Student: The surface this minibinder covers on its target, a YecA family protein, is a stretch of helices and loops where acidic side chains surround a few hydrophobic ones.

The target sequence is: MHNSPLNPAEFEFLEDTLLKYGDDHSVLNLAEFDGFCTALVSGPTQVDIAEWFPAIWGGQNPDWQSPEECKRFIELSVRHLNAIATALASVPTHFAPRFEETEHQDQPLVLAEEWCFGYLRAMAVSNWPELPAPQAAQLQAIISCAEQDNFELPADLDLAQHRQTVASVEQAARGLHDYWLAQR

The starting binder is: FERLKRVAAFLGTFIDKYDRLEEALRRNPERREELEARMGRVAVKIENASRIYREGYERAVAAQ

Predicted complex (target, then binder):
């Protein structure tokens, strides 16, 4: 099924493959991959696979150990793209960014930074034109989040502000998708 | 070096997962086969993330 959501084993295959062939310039985790896919789906034009696929790997395709491994990665990537497109266009309440989760002071905490980094990578591939001021403000939520140094959370982290920042990223993702959809 | 910080964070996450599975195995030896299989899959992720970090570090040093 071309737009069936991926199951956990299928996501694990994607994650394993990203790590198996990745380097410090490639997409390295599912949050980054999901943000990348979301921006591809949301952008002003449809981007050909010949342009977005190498971008996952930092600009150069892997030396695949088998054609079957490559085919499966592509198949799952396309299905994930289609699932996101369906959610954003048809069932907006089903759209949920795959943010990373961590623990902070023994509490679960959602982190948007990797997702935003992937989103910006796909924007570069898609050559997004300048946005009007309201949409540029929405995009700034994603840019600011991607530019943060996320490797150590501050001991005095304001959890309410953090959750608001994460919510702003999700709101921006929906708003930018809707903007470009209206323009197409 | 900034991308290396991202890799180090991922590596830390996988190491934490491995440690939690190791503790679960100590507490639940009857689940040995399941838990050891899960630990093996996490170990592959650790090995790959470690390689990515090492190779990225070597590239960063060579570029200086």
């Amino acid at each position: 099924m071309h737009n069936s959501p991926l199951n956990p084993a299928e996501f694990e295959f994607l994650e394993d493959t990203l790590l198996k062939y990745g380097d410090d310039h490639s997409v390295l985790n599912l949050a980054e991959f999901d943000g990348f896919c979301t921006a591809l789906v949301s952008g002003p034009t449809q981007v050909d696979i010949a342009e977005w696929f190498p971008a996952i790997w930092g600009g150069q395709n892997p030396d695949w150990q088998s054609p079957e491994e490559c085919k499966r990665f592509i198949e799952l990537s396309v299905r994930h793209l289609n699932a996101i497109a369906t959610a954003l266009a048809s069932v907006p309440t089903h759209f949920a960014p795959r943010f990373e989760e961590t623990e902070h002071q023994d509490q679960p905490l959602v982190l948007a930074e990797e997702w935003c980094f992937g989103y910006l990578r796909a924007m570069a591939v898609s050559n997004w034109p300048e946005l009007p001021a309201p949409q540029a403000a929405q995009l700034q939520a994603i840019i600011s989040c991607a530019e943060q140094d996320n490797f150590e959370l501050p001991a005095d982290l304001d959890l309410a502000q953090h959750r608001q920042t994460v919510a702003s990223v999700e709101q921006a993702a929906r708003g930018l998708h809707d903007y470009w959809l209206a323009q197409r | 070096f900034e991308r290396l910080k991202r890799v180090a964070a991922f590596l830390g996450t996988f190491i934490d997962k491995y440690d939690r599975l190791e503790e679960a195995l100590r507490r639940n030896p009857e689940r040995r086969e399941e838990l050891e299989a899960r630990m093996g899959r996490v170990a592959v992720k650790i090995e790959n993330a470690s390689r990515i970090y090492r190779e990225g570090y070597e590239r960063a040093v060579a570029a200086q």

How do they meet?

Tutor: Every structure and outcome here is a model's prediction, untested by experiment. On binder helix 1, Arg6 forms a salt bridge with target Glu114 and rests against target Phe117 and Phe151. On helix 2, Lys45, Asn48 and Ile52 gather around target Leu19. Each round is compared with the current lead, the best design so far.

Student: My colleague thinks p.Arg6Glu + p.Arg51Pro binds more poorly than the start. Do you agree?

Tutor: Yes, predicted binding is far weaker. Binder Arg6 pairs with target Glu114, and Arg51 on helix 2 hydrogen-bonds to the target backbone at Leu19, Lys20 and Gly22. The variant has no reliable placement. Plausibly, the acidic surface repels glutamate while proline distorts the helix.

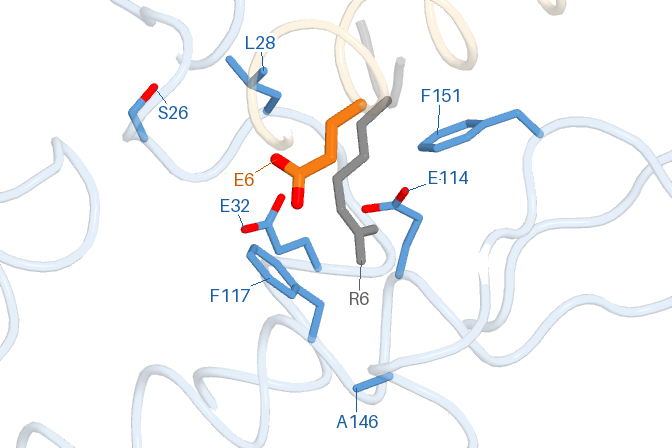
p.Arg6Glu overlaid on the earlier pose near target Glu114, Phe117 and Phe151, with the old side chain gray, the new one orange and target residues blue. Here and below, any dashes link polar atoms that lie close in one sampled model; the discussion ignores those that don't recur across predictions.

Student: How would binding shift with p.Arg6Lys + p.Arg51Gln + p.Gly56Asn?

Tutor: It is predicted to weaken sharply. Both arginines are replaced, and binder Gly56, which grazes target Asp24 from helix 2, acquires a side chain. Without a trustworthy pose, the contacts cannot tell us which replacement is responsible.

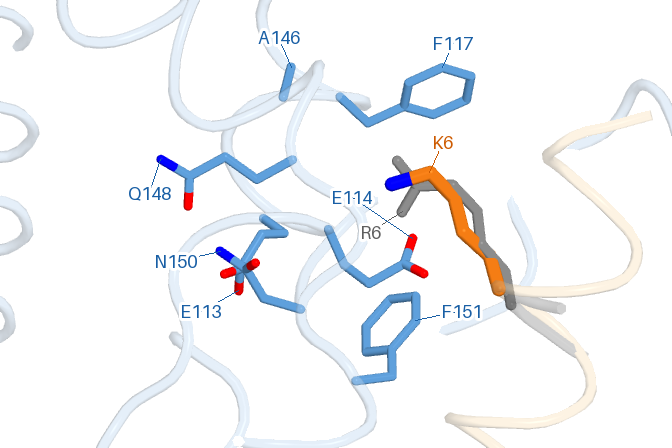
p.Arg6Lys with target Glu114, Phe117 and Phe151.

Student: What would you anticipate from p.Lys5Trp + p.Phe10Leu?

Tutor: Essentially no change in predicted binding, so the start remains the current lead. On helix 1, Leu10 meets target Leu28 as phenylalanine does, suggesting that a smaller hydrophobic group suffices. Binder Trp5, like the lysine, only brushes target Phe151.

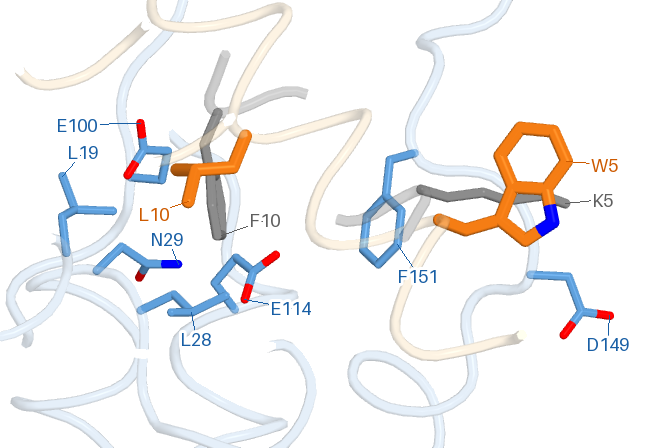
p.Lys5Trp + p.Phe10Leu with target Leu28, Asp149 and Phe151.

Student: Does p.Arg3Tyr + p.Lys5Trp + p.Gly56Asn reduce affinity?

Tutor: Yes, computed affinity falls steeply. Arg3, early in binder helix 1, lies against target His25 in the current lead, but the variant's placement is uncertain. Because Trp5 is tolerated in the previous round, suspicion falls on Tyr3 or Asn56.

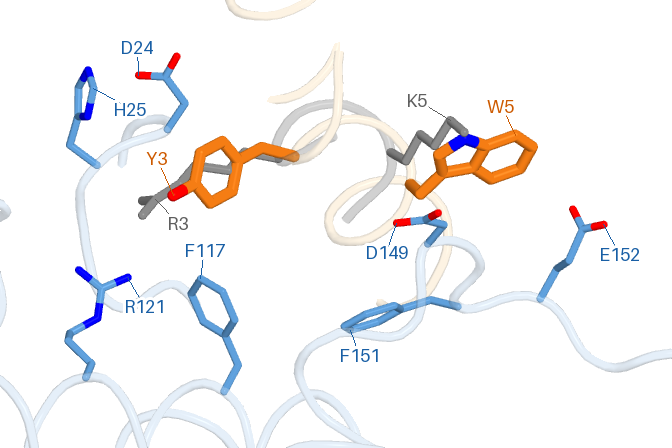
p.Arg3Tyr + p.Lys5Trp with target Asp24, His25 and Phe151.

Student: Does p.Arg3Asn + p.Phe10Leu + p.Glu23Arg cost us anything?

Tutor: No, it gains predicted binding and becomes the current lead. Where arginine simply rests on target His25, binder Asn3 hydrogen-bonds to it and to the Asp24 backbone, a job suited to a short amide. Binder Leu10 touches target Asn29 as well as Leu28. Binder Arg6 trades target Glu114 for Glu32 and bonds to the backbone at Asp24 and Ser26, although binder Arg51 loses target Gly22. Position 23 on helix 1 has no lasting contact either way. The new hydrogen bonds may explain the gain, but no replacement is isolated.

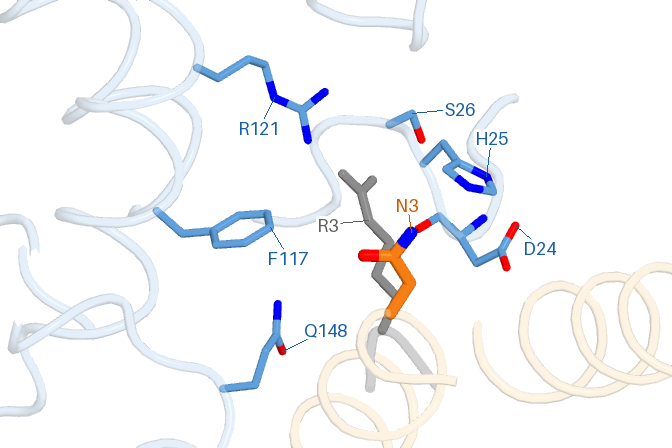
p.Arg3Asn with target Asp24, His25 and Ser26.

Student: Would p.Lys5Val + p.Arg6Leu + p.Arg51Met bind more poorly, as my colleague suspects?

Tutor: Yes, far more poorly in the prediction. In the current lead, binder Lys5 pairs with target Asp149, Arg6 with target Glu32, and Arg51 with the target backbone. Hydrophobic side chains can supply none of these polar bonds, which may be why no convincing pose emerges.

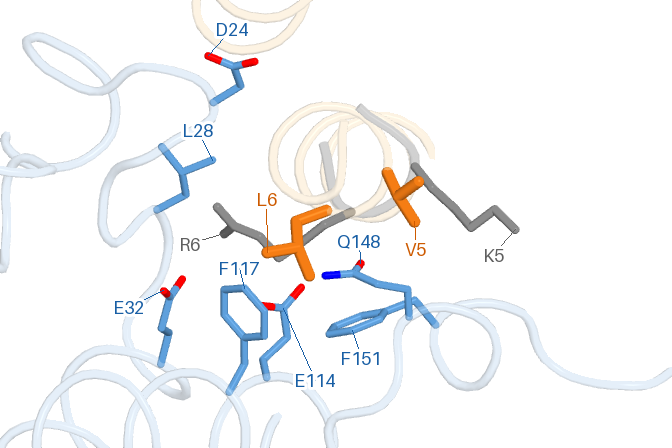
p.Lys5Val + p.Arg6Leu overlaid on the earlier pose near target Glu32, Phe117 and Phe151.

Student: How would binding respond to p.Asn3His + p.Asn48Gln?

Tutor: It is expected to stay level, and the current lead stands. Binder His3 keeps a hydrogen bond to target His25, though not to the Asp24 backbone, and binder Gln48 leans on target Leu19 as asparagine does. Both seem to be adequate polar substitutes.

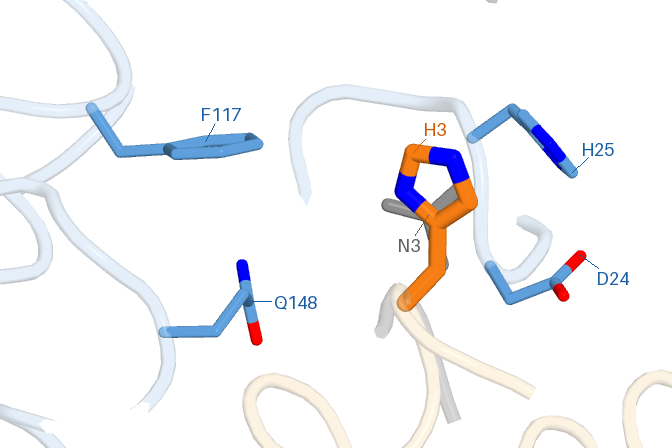
p.Asn3His with target Asp24 and His25.

Student: What outcome would you expect for p.Lys5Leu + p.Arg6Asp + p.Gly56Arg?

Tutor: A large predicted decline. The binder gives up the positive charges that pair with target Asp149 and Glu32, and cannot be placed with confidence. Its Asp6 may be repelled, and Arg56 may crowd the target loop near Asp24.

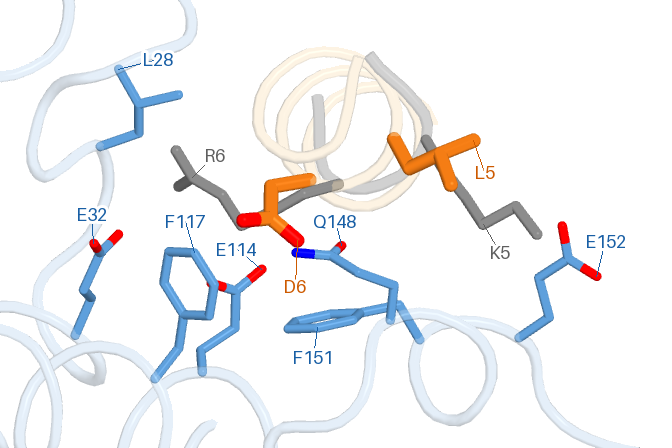
p.Lys5Leu + p.Arg6Asp overlaid on the earlier pose near target Glu32, Glu114 and Phe151.

Student: Does p.Arg51Lys + p.Ile52Thr lower affinity?

Tutor: Yes, modelled affinity drops greatly. Binder Lys51 keeps the charge but loses arginine's hydrogen bonds to the target backbone at Leu19 and Lys20. Binder Ile52 nestles among target Leu19, Gly22, Asp23, Asp24 and Leu28, whereas the smaller, more polar threonine reaches only Asp23. Either loss could loosen helix 2.

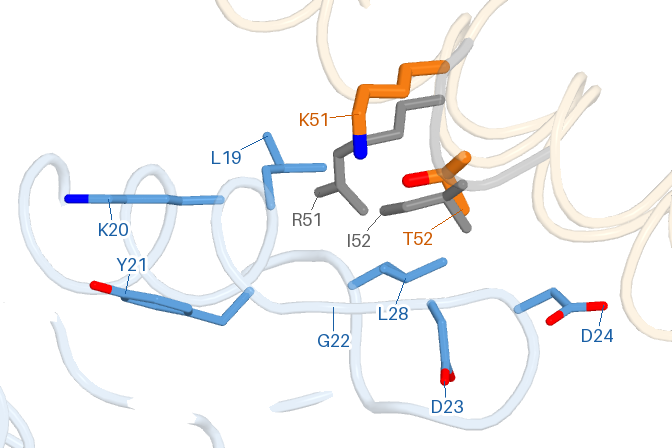
p.Arg51Lys + p.Ile52Thr with target Leu19, Lys20, Asp23 and Leu28.

Student: Is there any cost to p.Asp16Gly + p.Asn48Lys?

Tutor: No, predicted binding holds, though neither replacement is carried forward. Position 16 on binder helix 1 has no stable target contact before or after. Binder Lys48 touches target Leu19 just as asparagine does, and its charge finds no partner.

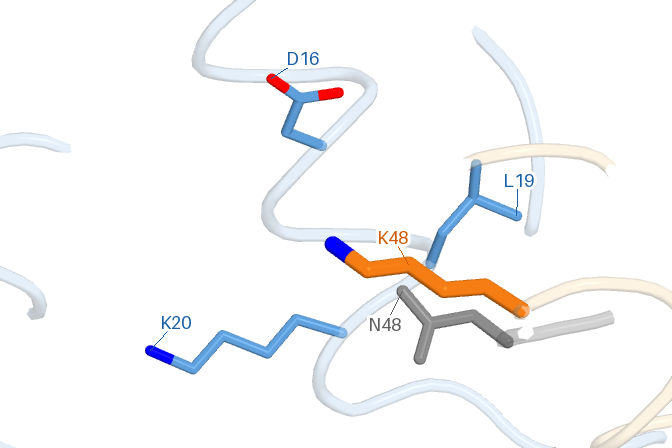
p.Asn48Lys with target Asp16, Leu19 and Lys20.

Student: My colleague expects poorer binding from p.Thr13Arg + p.Asn48Arg. What is your opinion?

Tutor: It is predicted to bind more strongly, and becomes the current lead. On helix 1, Thr13 has no steady partner, but Arg13 lies against target Glu100, Thr102 and Leu111 and forms a salt bridge with Glu114. Binder Arg48 keeps target Leu19, adds Lys20 and hydrogen-bonds to the target's Asp16 backbone. Arginine's reach and hydrogen-bonding tip appear useful at both sites, though their contributions cannot be separated.

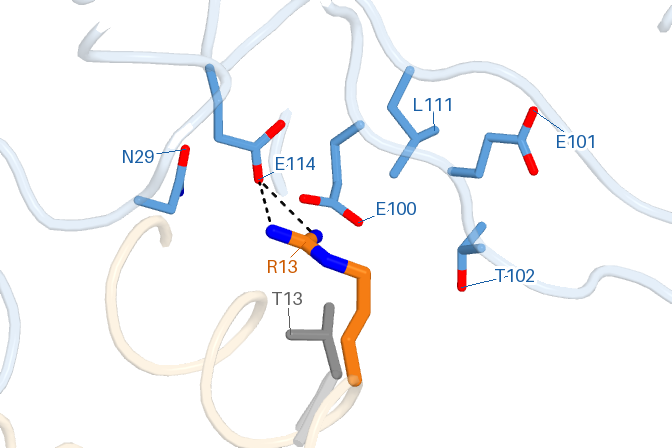
p.Thr13Arg with target Glu100, Thr102, Leu111 and Glu114.

Student: How would binding shift if the binder took on p.Arg6Ala + p.Ile52Lys?

Tutor: The model has it weakening greatly. Binder Ala6 retains only target Phe151, losing the Glu32 salt bridge and backbone bonds. Binder Lys52 bonds to the target backbone at Leu19 and Gly22 but leaves Leu28, as does binder Leu10. New contacts from binder Phe1 around target Phe117 apparently cannot compensate.

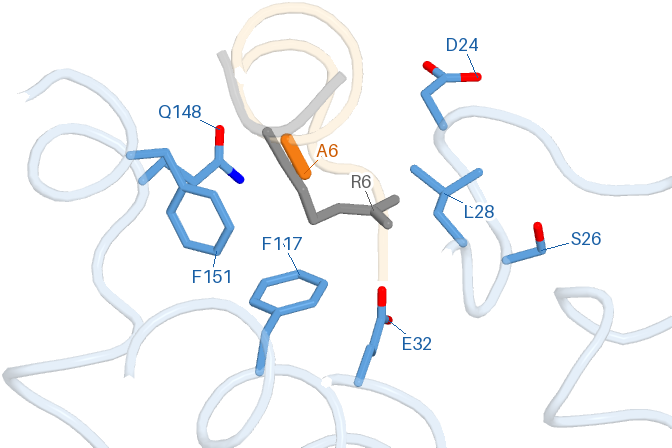
p.Arg6Ala with target Glu32, Phe117 and Phe151.

Student: What do you anticipate for p.Arg6Lys + p.Arg48Tyr?

Tutor: Essentially no predicted change, so the current lead stays. Binder Lys6 preserves the salt bridge to target Glu32, the Ser26 backbone bond and the hydrophobic contacts. Binder Tyr48 loses the bond to target Asp16 but still covers Leu19 and Lys20. This hints that the earlier Lys6 variant suffers from Gln51 or Asn56, although its background differs.

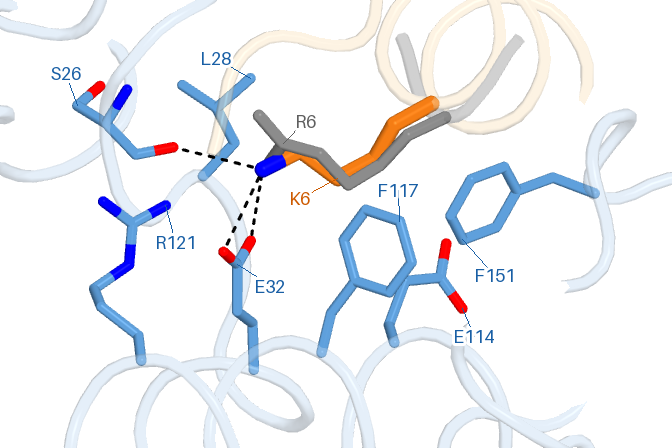
p.Arg6Lys with target Ser26, Glu32, Phe117 and Phe151.

Student: Does p.Asn3Asp + p.Arg48Pro reduce affinity?

Tutor: Yes, predicted affinity decreases. Binder Asp3 loses asparagine's hydrogen bonds and only skims target Asp24, perhaps because it lacks the amide donor and brings a like charge. Binder Pro48 keeps only target Leu19 and may strain helix 2.

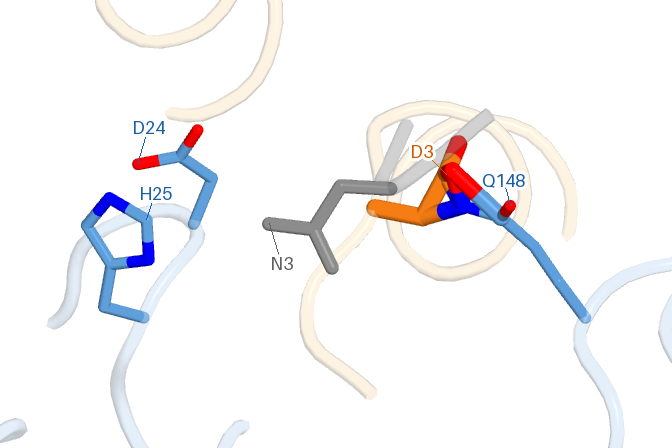
p.Asn3Asp with target Asp24 and His25.

Student: Does p.Arg41Gly + p.Lys45Arg + p.Ile52Pro cost any binding?

Tutor: Yes, the computed loss is large. All three sit on helix 2. Arg41 hardly reaches target Glu12, so glycine removes little contact, while Arg45 keeps salt bridges to target Glu12 and Glu15 and adds Asp16. Pro52 touches only target Asp23. Its lost hydrophobic contact is the likeliest cause, though both proline and glycine can destabilize a helix.

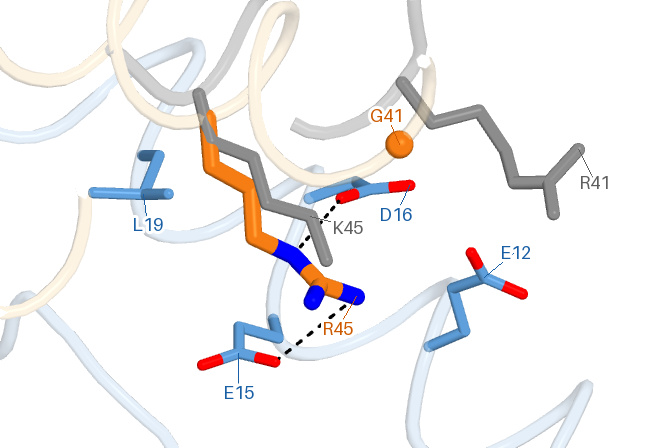
p.Arg41Gly + p.Lys45Arg with target Glu12, Glu15 and Asp16.

Student: Is it true, as my colleague thinks, that p.Lys5Met + p.Arg20Gln binds more poorly?

Tutor: Yes, the prediction agrees. Binder Met5 touches target Asn150 but gives up lysine's salt bridge to Asp149. Further along helix 1, Gln20 makes a hydrogen bond to target Glu103 in place of arginine's salt bridge. Reduced attraction to this acidic surface is a reasonable explanation.

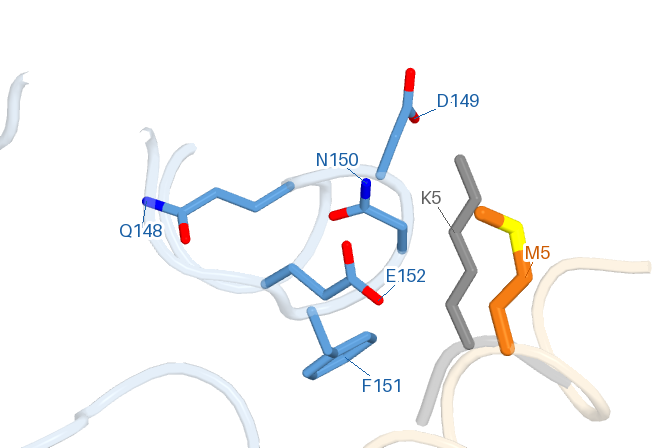
p.Lys5Met with target Asp149, Asn150 and Glu152.

Student: How would binding change with p.Leu10Phe + p.Arg48Ser?

Tutor: It is expected to weaken. Binder Phe10 keeps target Leu28 and Asn29 and adds Leu19. Binder Ser48 loses target Asp16 and Lys20 and scarcely reaches Leu19. Since phenylalanine and leucine look comparable in an earlier round, the short serine is the likelier cause.

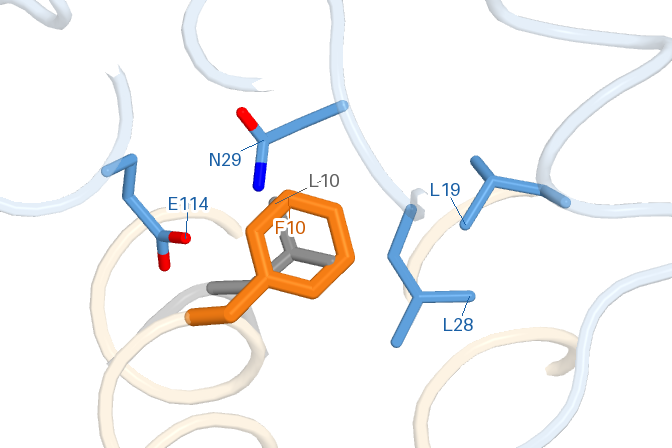
p.Leu10Phe with target Leu19, Leu28 and Asn29.

Student: Which design ranks highest overall?

Tutor: The one carrying p.Arg3Asn + p.Phe10Leu + p.Thr13Arg + p.Glu23Arg + p.Asn48Arg, which is predicted to bind far better than the start, with a confidently modelled interface.

Its sequence is: FENLKRVAALLGRFIDKYDRLERALRRNPERREELEARMGRVAVKIERASRIYREGYERAVAAQ

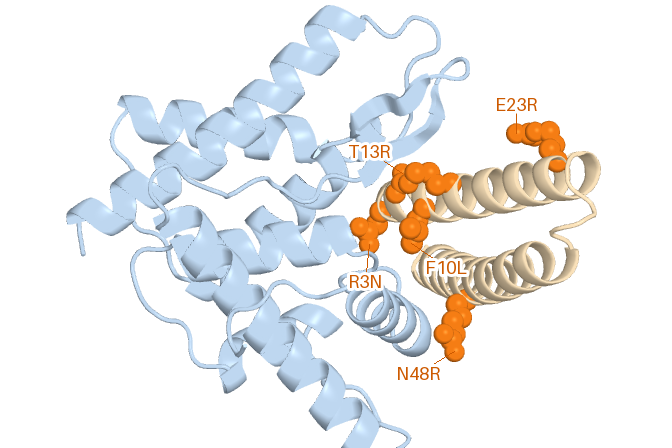
The final complex, with the target pale blue, the binder pale orange and side chains that differ from the start as orange spheres.

Student: What does this target want from a binder?

Tutor: The predictions favor positive side chains and backbone hydrogen bonds around a small hydrophobic center. On helix 1, that means arginine or lysine at position 6, to reach target Glu32 while lying against Phe117 and Phe151. Asparagine or histidine at 3 suits target His25, and a hydrophobic residue at 10 covers target Leu28. Binder Lys5, Arg13 and Arg20 pair with target Asp149, Glu114 and Glu103 respectively.

On helix 2, they favor Ile52 against target Leu19 and Leu28, Arg51 for the target backbone, and a large residue such as arginine or tyrosine at 48, while Lys45 meets target Glu12 and Glu15.

They disfavor acidic residues at binder positions 3 and 6, polar replacements at 52, and proline within the interface helices. Every variant replacing binder Gly56 also fares badly. Because the replacements always come in combination, each of these preferences remains an inference.